Binder variants against endoribonuclease HigB

The target was the bacterial endoribonuclease HigB.

Target sequence: MILSFKHKGLARFFEHGSKSGIQAQHADRLRLILGRLHVATAARDMDLAGLRLHALKGERKSVWSVWVSGNWRVTFQFVGRDVELVDYEDYH

Starting binder sequence: PSEREKLEIELAKNKRTAKHLRAVLKKLAVKIKEDPKKRNFLKRFRKQVKAELRRTEARIAELKRKLQ

Predicted structure:
Amino acid sequence: MILSFKHKGLARFFEHGSKSGIQAQHADRLRLILGRLHVATAARDMDLAGLRLHALKGERKSVWSVWVSGNWRVTFQFVGRDVELVDYEDYH
Amino acid sequence: PSEREKLEIELAKNKRTAKHLRAVLKKLAVKIKEDPKKRNFLKRFRKQVKAELRRTEARIAELKRKLQ
Repeated sequence: MILSFKHKGLARFFEHGSKSGIQAQHADRLRLILGRLHVATAARDMDLAGLRLHALKGERKSVWSVWVSGNWRVTFQFVGRDVELVDYEDYH
Repeated sequence: PSEREKLEIELAKNKRTAKHLRAVLKKLAVKIKEDPKKRNFLKRFRKQVKAELRRTEARIAELKRKLQ
């Protein structure tokens, strides 16, 4: 279950459906990602075709990433069966 | 790989995807009842999952015909 966000616009999208803080063209993709995270119990539940699940390296090695579109990604970490610090970033 | 082998690989992948999507729908039925504050979001997500499942099932049927 998602317990917290780093990205406020993504949080508003998840809580209220507001697209004002996200790229509007990502809405369907983000809904799929967030919905899957909300029902997931481990990072491996996100190992799905097209998501490009991988662990980040170095100081962020406990953080997982899935691909949105272009250089955009969603990052998150599991604490037990729950998901925390969900972020949405343009990665260059 | 031969054309038949490519179709068999794709069929197996689609069957795995369909199984996963059905499992997501089962979890979602529980979550919608348990999390009324997220009900509207979860119902929209369920609609997307159902649409993806329909497309996956249609592809499975098409691949099975090609392999007959």

All structures and binding outcomes here were predicted by computation, and none was measured in an experiment.

1. The swap F45->L changed a residue in the binder's second helix whose ring lay against target R31, L32, G35 and R36. Following this swap, the binder was predicted to bind less tightly than the starting design, which remained the template, the best design so far and the base for further swaps. The variant could not be placed reliably on HigB. Leucine is also hydrophobic, so the loss suggested that the ring's size or flatness mattered.

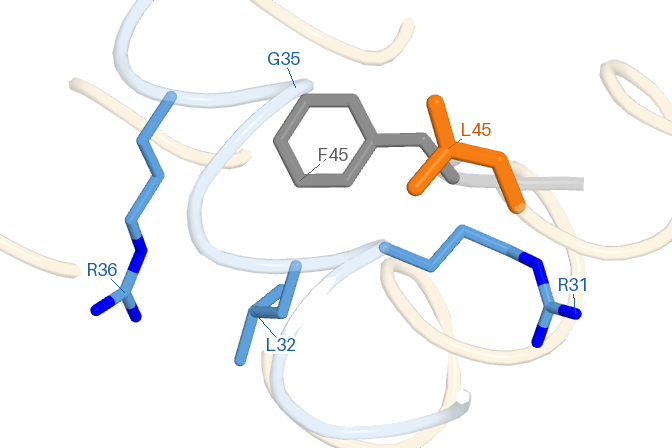
Binder F45->L beside target R31, L32, G35 and R36, with the old side chain gray, the new one orange and target residues blue. Only one of the repeated predictions is pictured each time, with dashes for its possible hydrogen bonds; the discussion ignores those that don't recur across predictions.

2. In K13->F/F41->R, the binder's K13, in its first helix, had only grazed target A49, while F41, in the second, had rested on target F13, F14, R31 and L34. In simulations, this variant was predicted to bind less favorably than the template and was set aside. Its position on the target was uncertain. Arginine may have suited those hydrophobic groups and the positive R31 poorly, but the swaps were not tested separately.

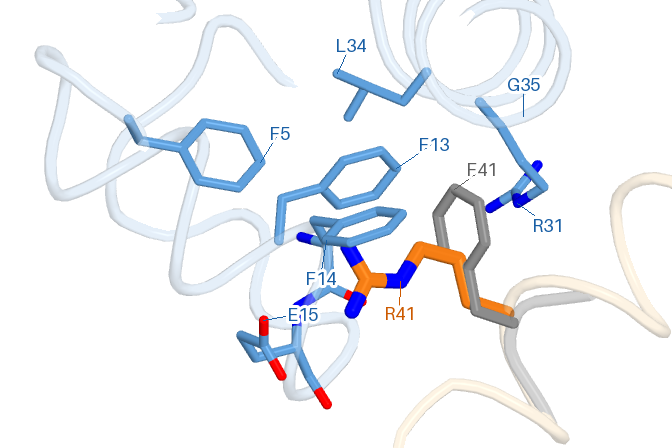
Binder F41->R, overlaid on the template's pose, near target F13, F14, R31 and L34.

3. K13->I/R44->Y replaced the same binder lysine near target A49, along with R44, which leaned on target R31 despite their shared positive charge. The variant was predicted to bind worse and was not kept. No dependable arrangement of the complex emerged, so contacts could not explain why removing a likely repulsion failed to help.

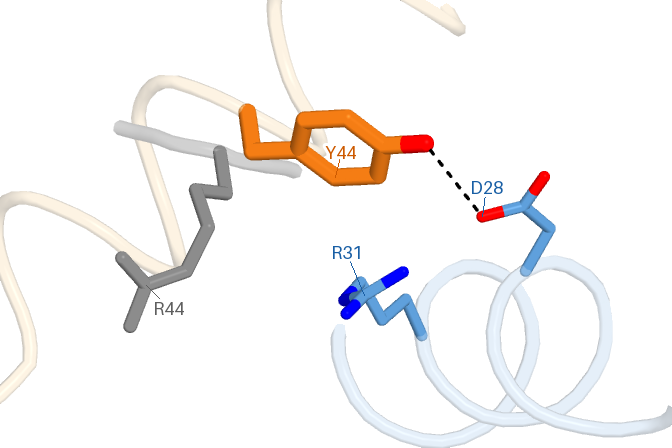
Binder R44->Y near target D28 and R31.

4. F45->E put an acid in place of the binder ring that covered target R31, L32, G35 and R36. With this swap, binding was expected to be less tight, and the template stood. The prediction gave no trustworthy placement. Glutamate can pair with arginine, but that possibility apparently did not repay the loss of a broad nonpolar face.

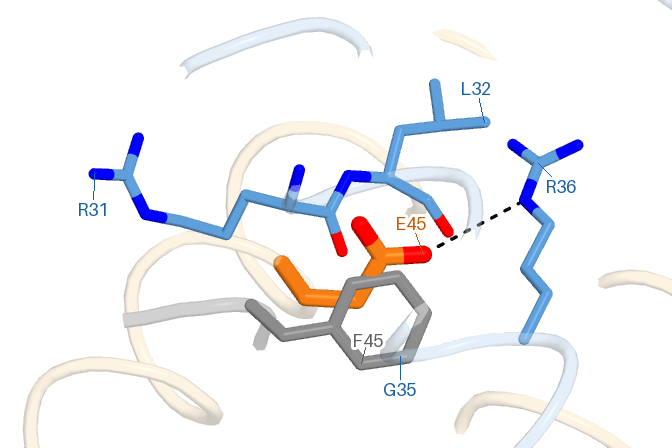
Binder F45->E with target R31, L32, G35 and R36.

5. K38->I changed a binder loop residue that touched target F14 and formed a salt bridge with target E15. In the modelled complex, the variant bound far more favorably, and it became the template. I38 gave up the salt bridge but lay against target F14, E15 and now H38. Exposed salt bridges often contribute little, and a branched hydrocarbon probably fitted these aromatic neighbors better than a flexible, charged chain.

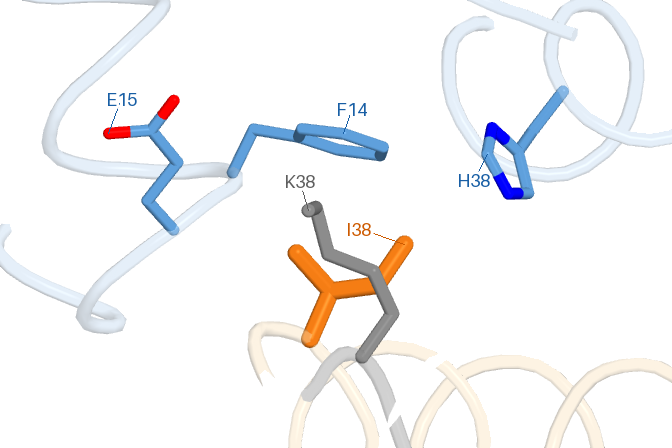
Binder K38->I among target F14, E15 and H38.

6. F41->A, made on the template carrying I38, left a methyl group where the binder's ring had met target F13, F14, R31 and L34. The variant was predicted to bind far worse and was dropped. It had no reliable pose. Alanine was presumably too small to cover this patch.

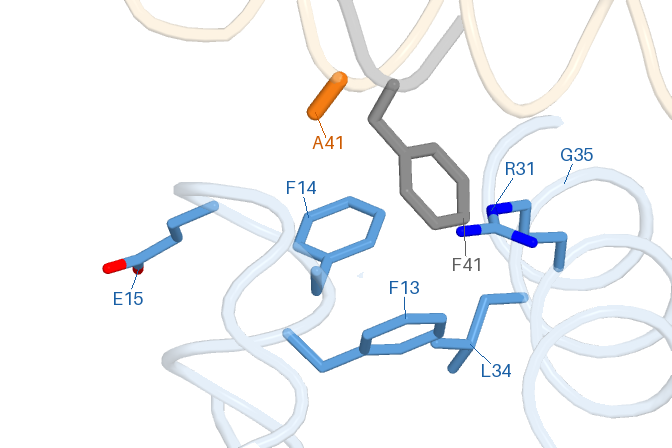
Binder F41->A facing target F13, F14, R31 and L34.

7. F41->K exchanged that same ring, with its contacts to target F13, F14, R31 and L34, for a long basic chain. After the swap, the binder was computed to hold HigB far less tightly, so F41 stayed. Where the variant would sit was unclear. A positive charge was probably costly among hydrophobic groups and close to target R31.

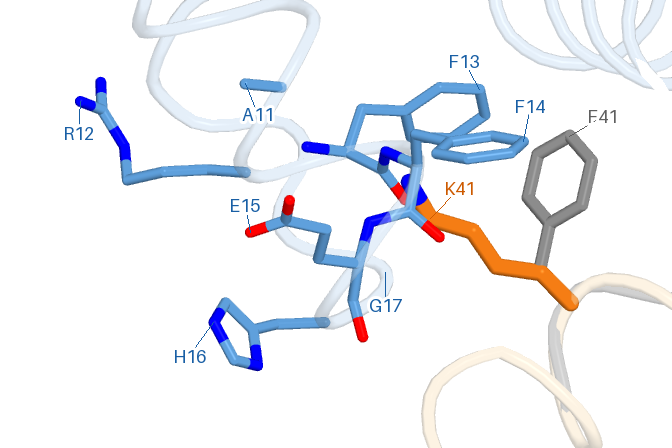
Binder F41->K, superimposed on the template's pose, beside the target stretch from A11 to G17.

8. F41->V placed a short, branched hydrophobic residue at the binder position that contacted target F13, F14, R31 and L34. In simulations, the variant was predicted to bind far less favorably than the template, which was retained. No well-defined complex resulted. In this background, valine may have lacked the reach to replace the ring.

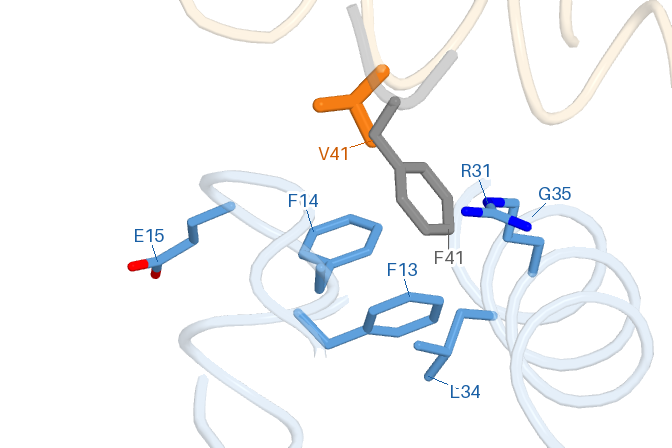
Binder F41->V near target F13, F14, R31 and L34.

9. H20->D altered the binder's first helix, where the template's histidine made a hydrogen bond to target R36 and touched target L48. The variant was predicted to bind far better and became the template. D20 formed a salt bridge with target R36 and no longer touched L48. Elsewhere, binder E52 lost its own bridge to R36, and binder F41 gained contact with target G35. Aspartate probably offered the arginine a better-placed negative partner.

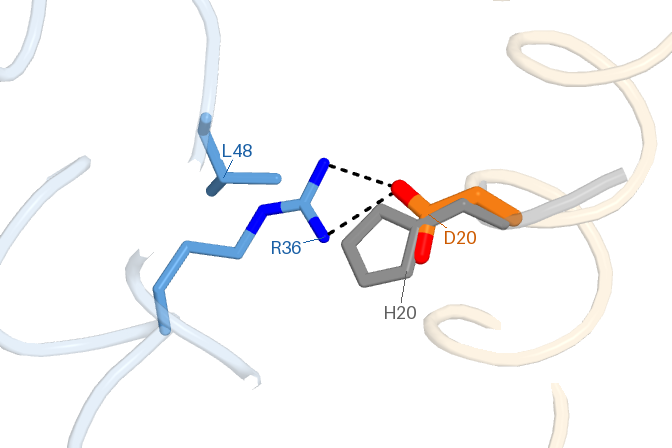
Binder H20->D with target R36 and L48.

10. K31->S/F41->N introduced two neutral polar residues. Binder K31, in the first helix, had brushed target M1, H38 and V39, while F41 had sat against target F14, R31, L34, G35 and F13. Following these swaps, binding was expected to be far weaker, and neither was kept. The variant's placement was unresolved. Losing the ring was the likelier cause, given its closer contacts, though neither swap was isolated.

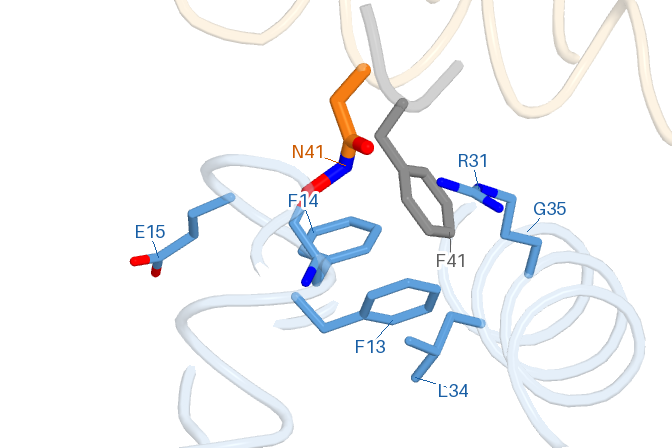
Binder F41->N beside target F13, F14, R31, L34 and G35.

11. K31->L/D35->Q changed binder K31, with its faint contacts to target M1, H38 and V39, and the loop residue D35, which just reached target H38. In the computed complex, the variant bound more favorably, and both swaps entered the template. L31 still only skimmed target H38 and V39, whereas Q35 formed a hydrogen bond with H38. Binder K27 gained a hydrogen bond to the backbone of target V39, while binder F41 lost contact with target F13 and binder Q48 lost its hydrogen bond to target R31. Glutamine's longer reach may have helped, but the gain belonged to the pair.

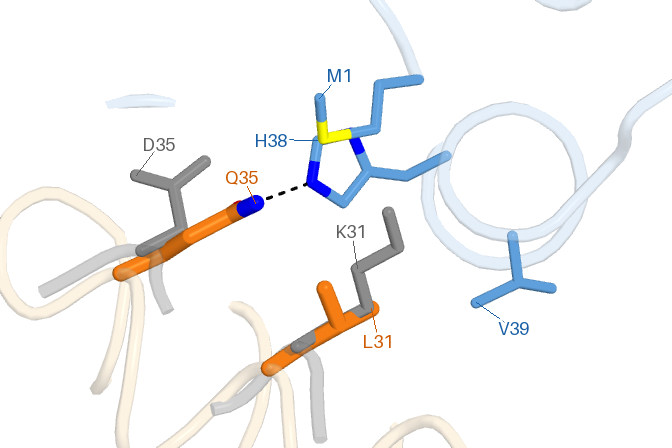
Binder K31->L/D35->Q near target M1, H38 and V39.

12. F45->E/Q48->D put two acids into the binder's second helix. F45 had covered target R31, L32, G35 and R36, and Q48 had touched R31 and made a hydrogen bond to the backbone of target D28. The variant was predicted to bind far worse and was discarded. E45 touched target G35 and formed a salt bridge with R36, while D48 found no lasting partner. Binder D20 lost its bridge to R36 as binder E52 regained one. The new charge pairs apparently could not offset the lost contacts.

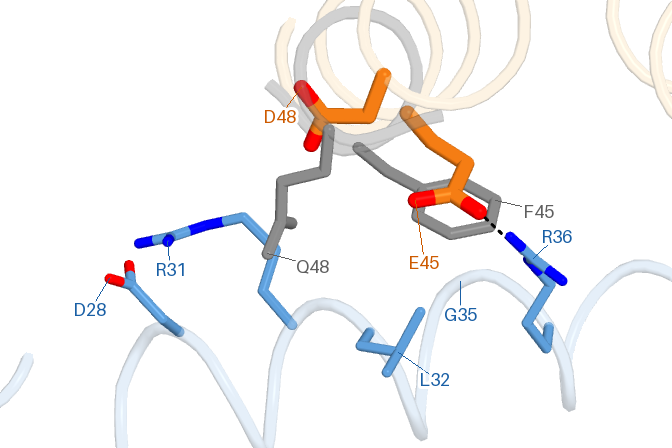
Binder F45->E/Q48->D with target D28, R31, L32, G35 and R36.

13. F41->M substituted a flexible hydrophobic chain for the binder ring, which now lay on target F14, R31, L34 and G35. With methionine, the binder was expected to bind less tightly, and the template was unchanged. M41 kept target F14, R31 and L34 but not G35, and binder F45 lost contact with target R31. Methionine seemed to reproduce only part of the ring's fit.

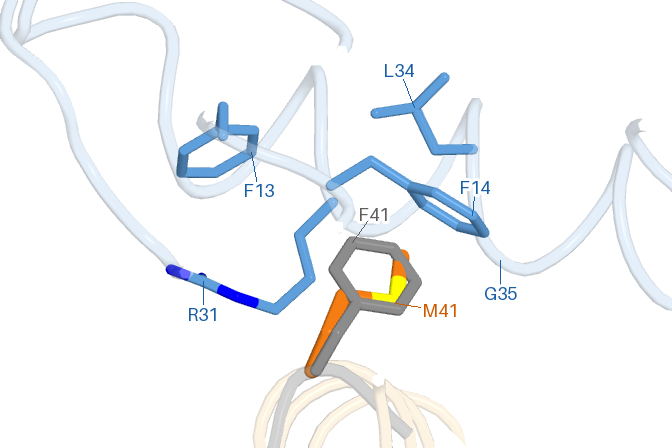
Binder F41->M among target F13, F14, R31, L34 and G35.

14. F41->V was made on the template that now held D20, L31, Q35 and I38, replacing the ring on target F14, R31, L34 and G35. In simulations, the variant was predicted to bind about as favorably as the template, which kept its place. V41 touched target F14 and H16, and binder K13 gained contacts with target D47 and A49, including a salt bridge to D47. Binder K27 lost its hydrogen bond to target V39, and binder I38 and F45 lost touch with target H38 and L32, respectively. The K13 contacts may have compensated, which would help explain why a swap so costly in variant 8 was tolerated in this background.

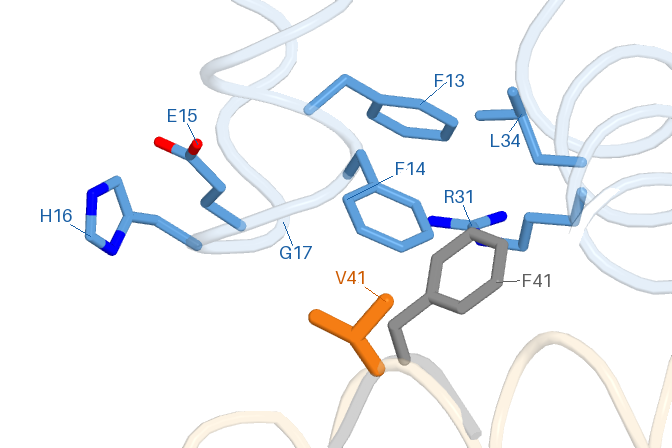
Binder F41->V beside target F13 through G17, R31 and L34.

15. K37->V/F45->T replaced a binder loop lysine that grazed target E15 and the ring over target R31, L32, G35 and R36. The variant was expected to bind far worse and was not carried forward. V37 likewise grazed E15, but T45 kept only G35. Among other shifts, binder D20 lost its salt bridge to target R36. Threonine's small surface was the likely problem, consistent with the other F45 swaps, although V37 could have contributed.

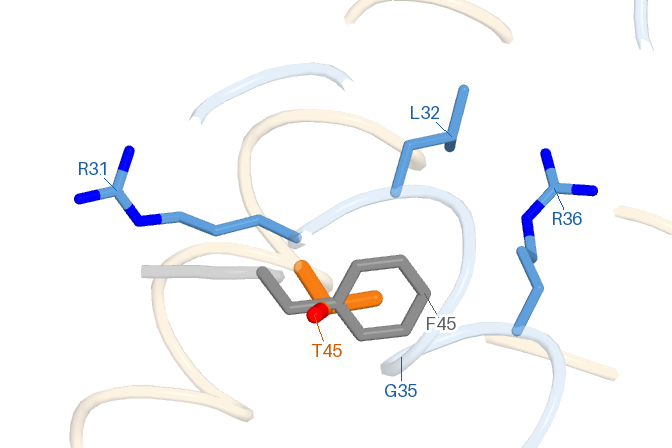
Binder F45->T facing target R31, L32, G35 and R36.

16. F41->E brought a negative charge to the binder position that met target F14, R31, L34 and G35. Following this swap, computed binding was far less tight, and the template stayed. E41 lay against target F14, H16 and G17 and formed no salt bridge with R31. Binder V24 and L28 gained contacts with target R36 and V39, respectively, but these apparently could not make up for leaving the hydrophobic surface around target L34.

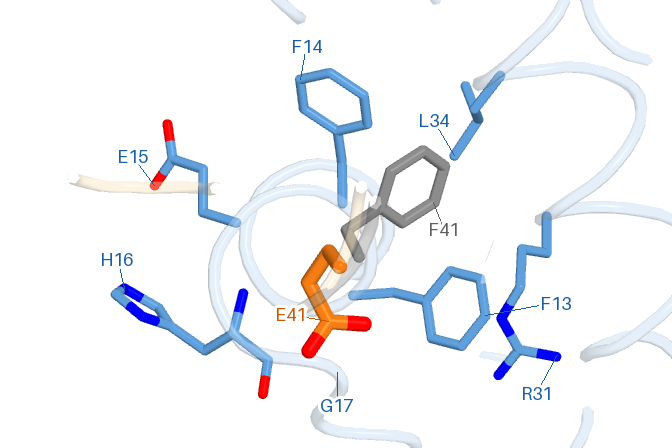
Binder F41->E near target F14, H16, G17, R31 and L34.

17. I38->E/R44->P changed the binder loop residue resting on target F14, E15 and H38, and the helical arginine beside target R31. In the modelled complex, the variant bound far less favorably and was not adopted. E38 only brushed target F14 and H38, P44 still touched target R31, and binder K27 lost its hydrogen bond to target V39. Glutamate may have been repelled by target E15, and proline may have distorted the binder's helix, but their effects could not be separated.

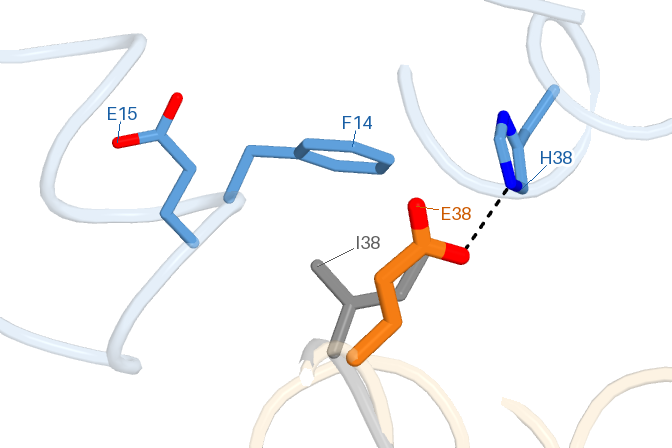
Binder I38->E with target F14, E15 and H38.

The best design overall was variant 11, which carried H20->D/K31->L/D35->Q/K38->I. It was predicted to bind far better than the start, and its interface was modelled with confidence.

Its sequence: PSEREKLEIELAKNKRTAKDLRAVLKKLAVLIKEQPKIRNFLKRFRKQVKAELRRTEARIAELKRKLQ

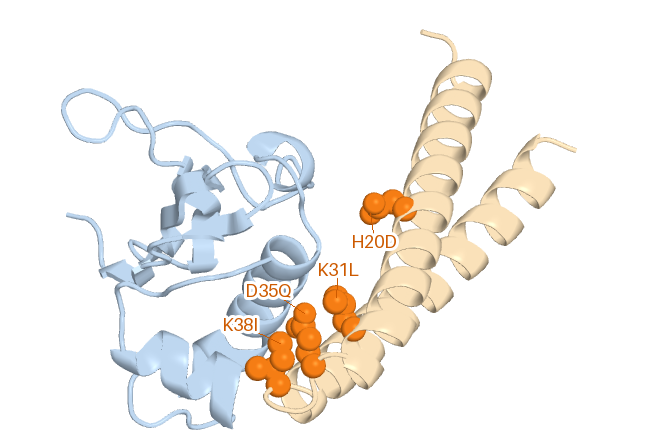
The whole final complex, with HigB pale blue, the binder pale orange and the side chains that differ from the start as orange spheres.

The predictions favored two phenylalanines on the binder's second helix: F41 against target F14, R31, L34 and G35, and F45 against target R31, L32, G35 and R36. Glycine has no side chain, so target G35 probably left room for these rings. Every variant that replaced F45 fared worse. Among the replacements of F41, only valine kept pace, and only in one background.

Around the rings, the predictions favored a hydrophobic isoleucine at binder position 38, beside target F14 and H38, and an aspartate at position 20 to pair with target R36. Binder L31 and Q35 were favored together, with the glutamine hydrogen-bonded to target H38. Binder V24 and K27 lay on target V39, Q48 bonded to the backbone of target D28, and R44 touched target R31, though none of these was tested alone.

The predictions argued against alanine or charged residues at binder position 41 and against smaller or acidic side chains at 45, even with target arginines nearby. Paired swaps also cast doubt on asparagine at 41, acids at 38 or 48, and proline at 44. Added charge was favored where it met a partner while leaving the main hydrophobic contacts intact.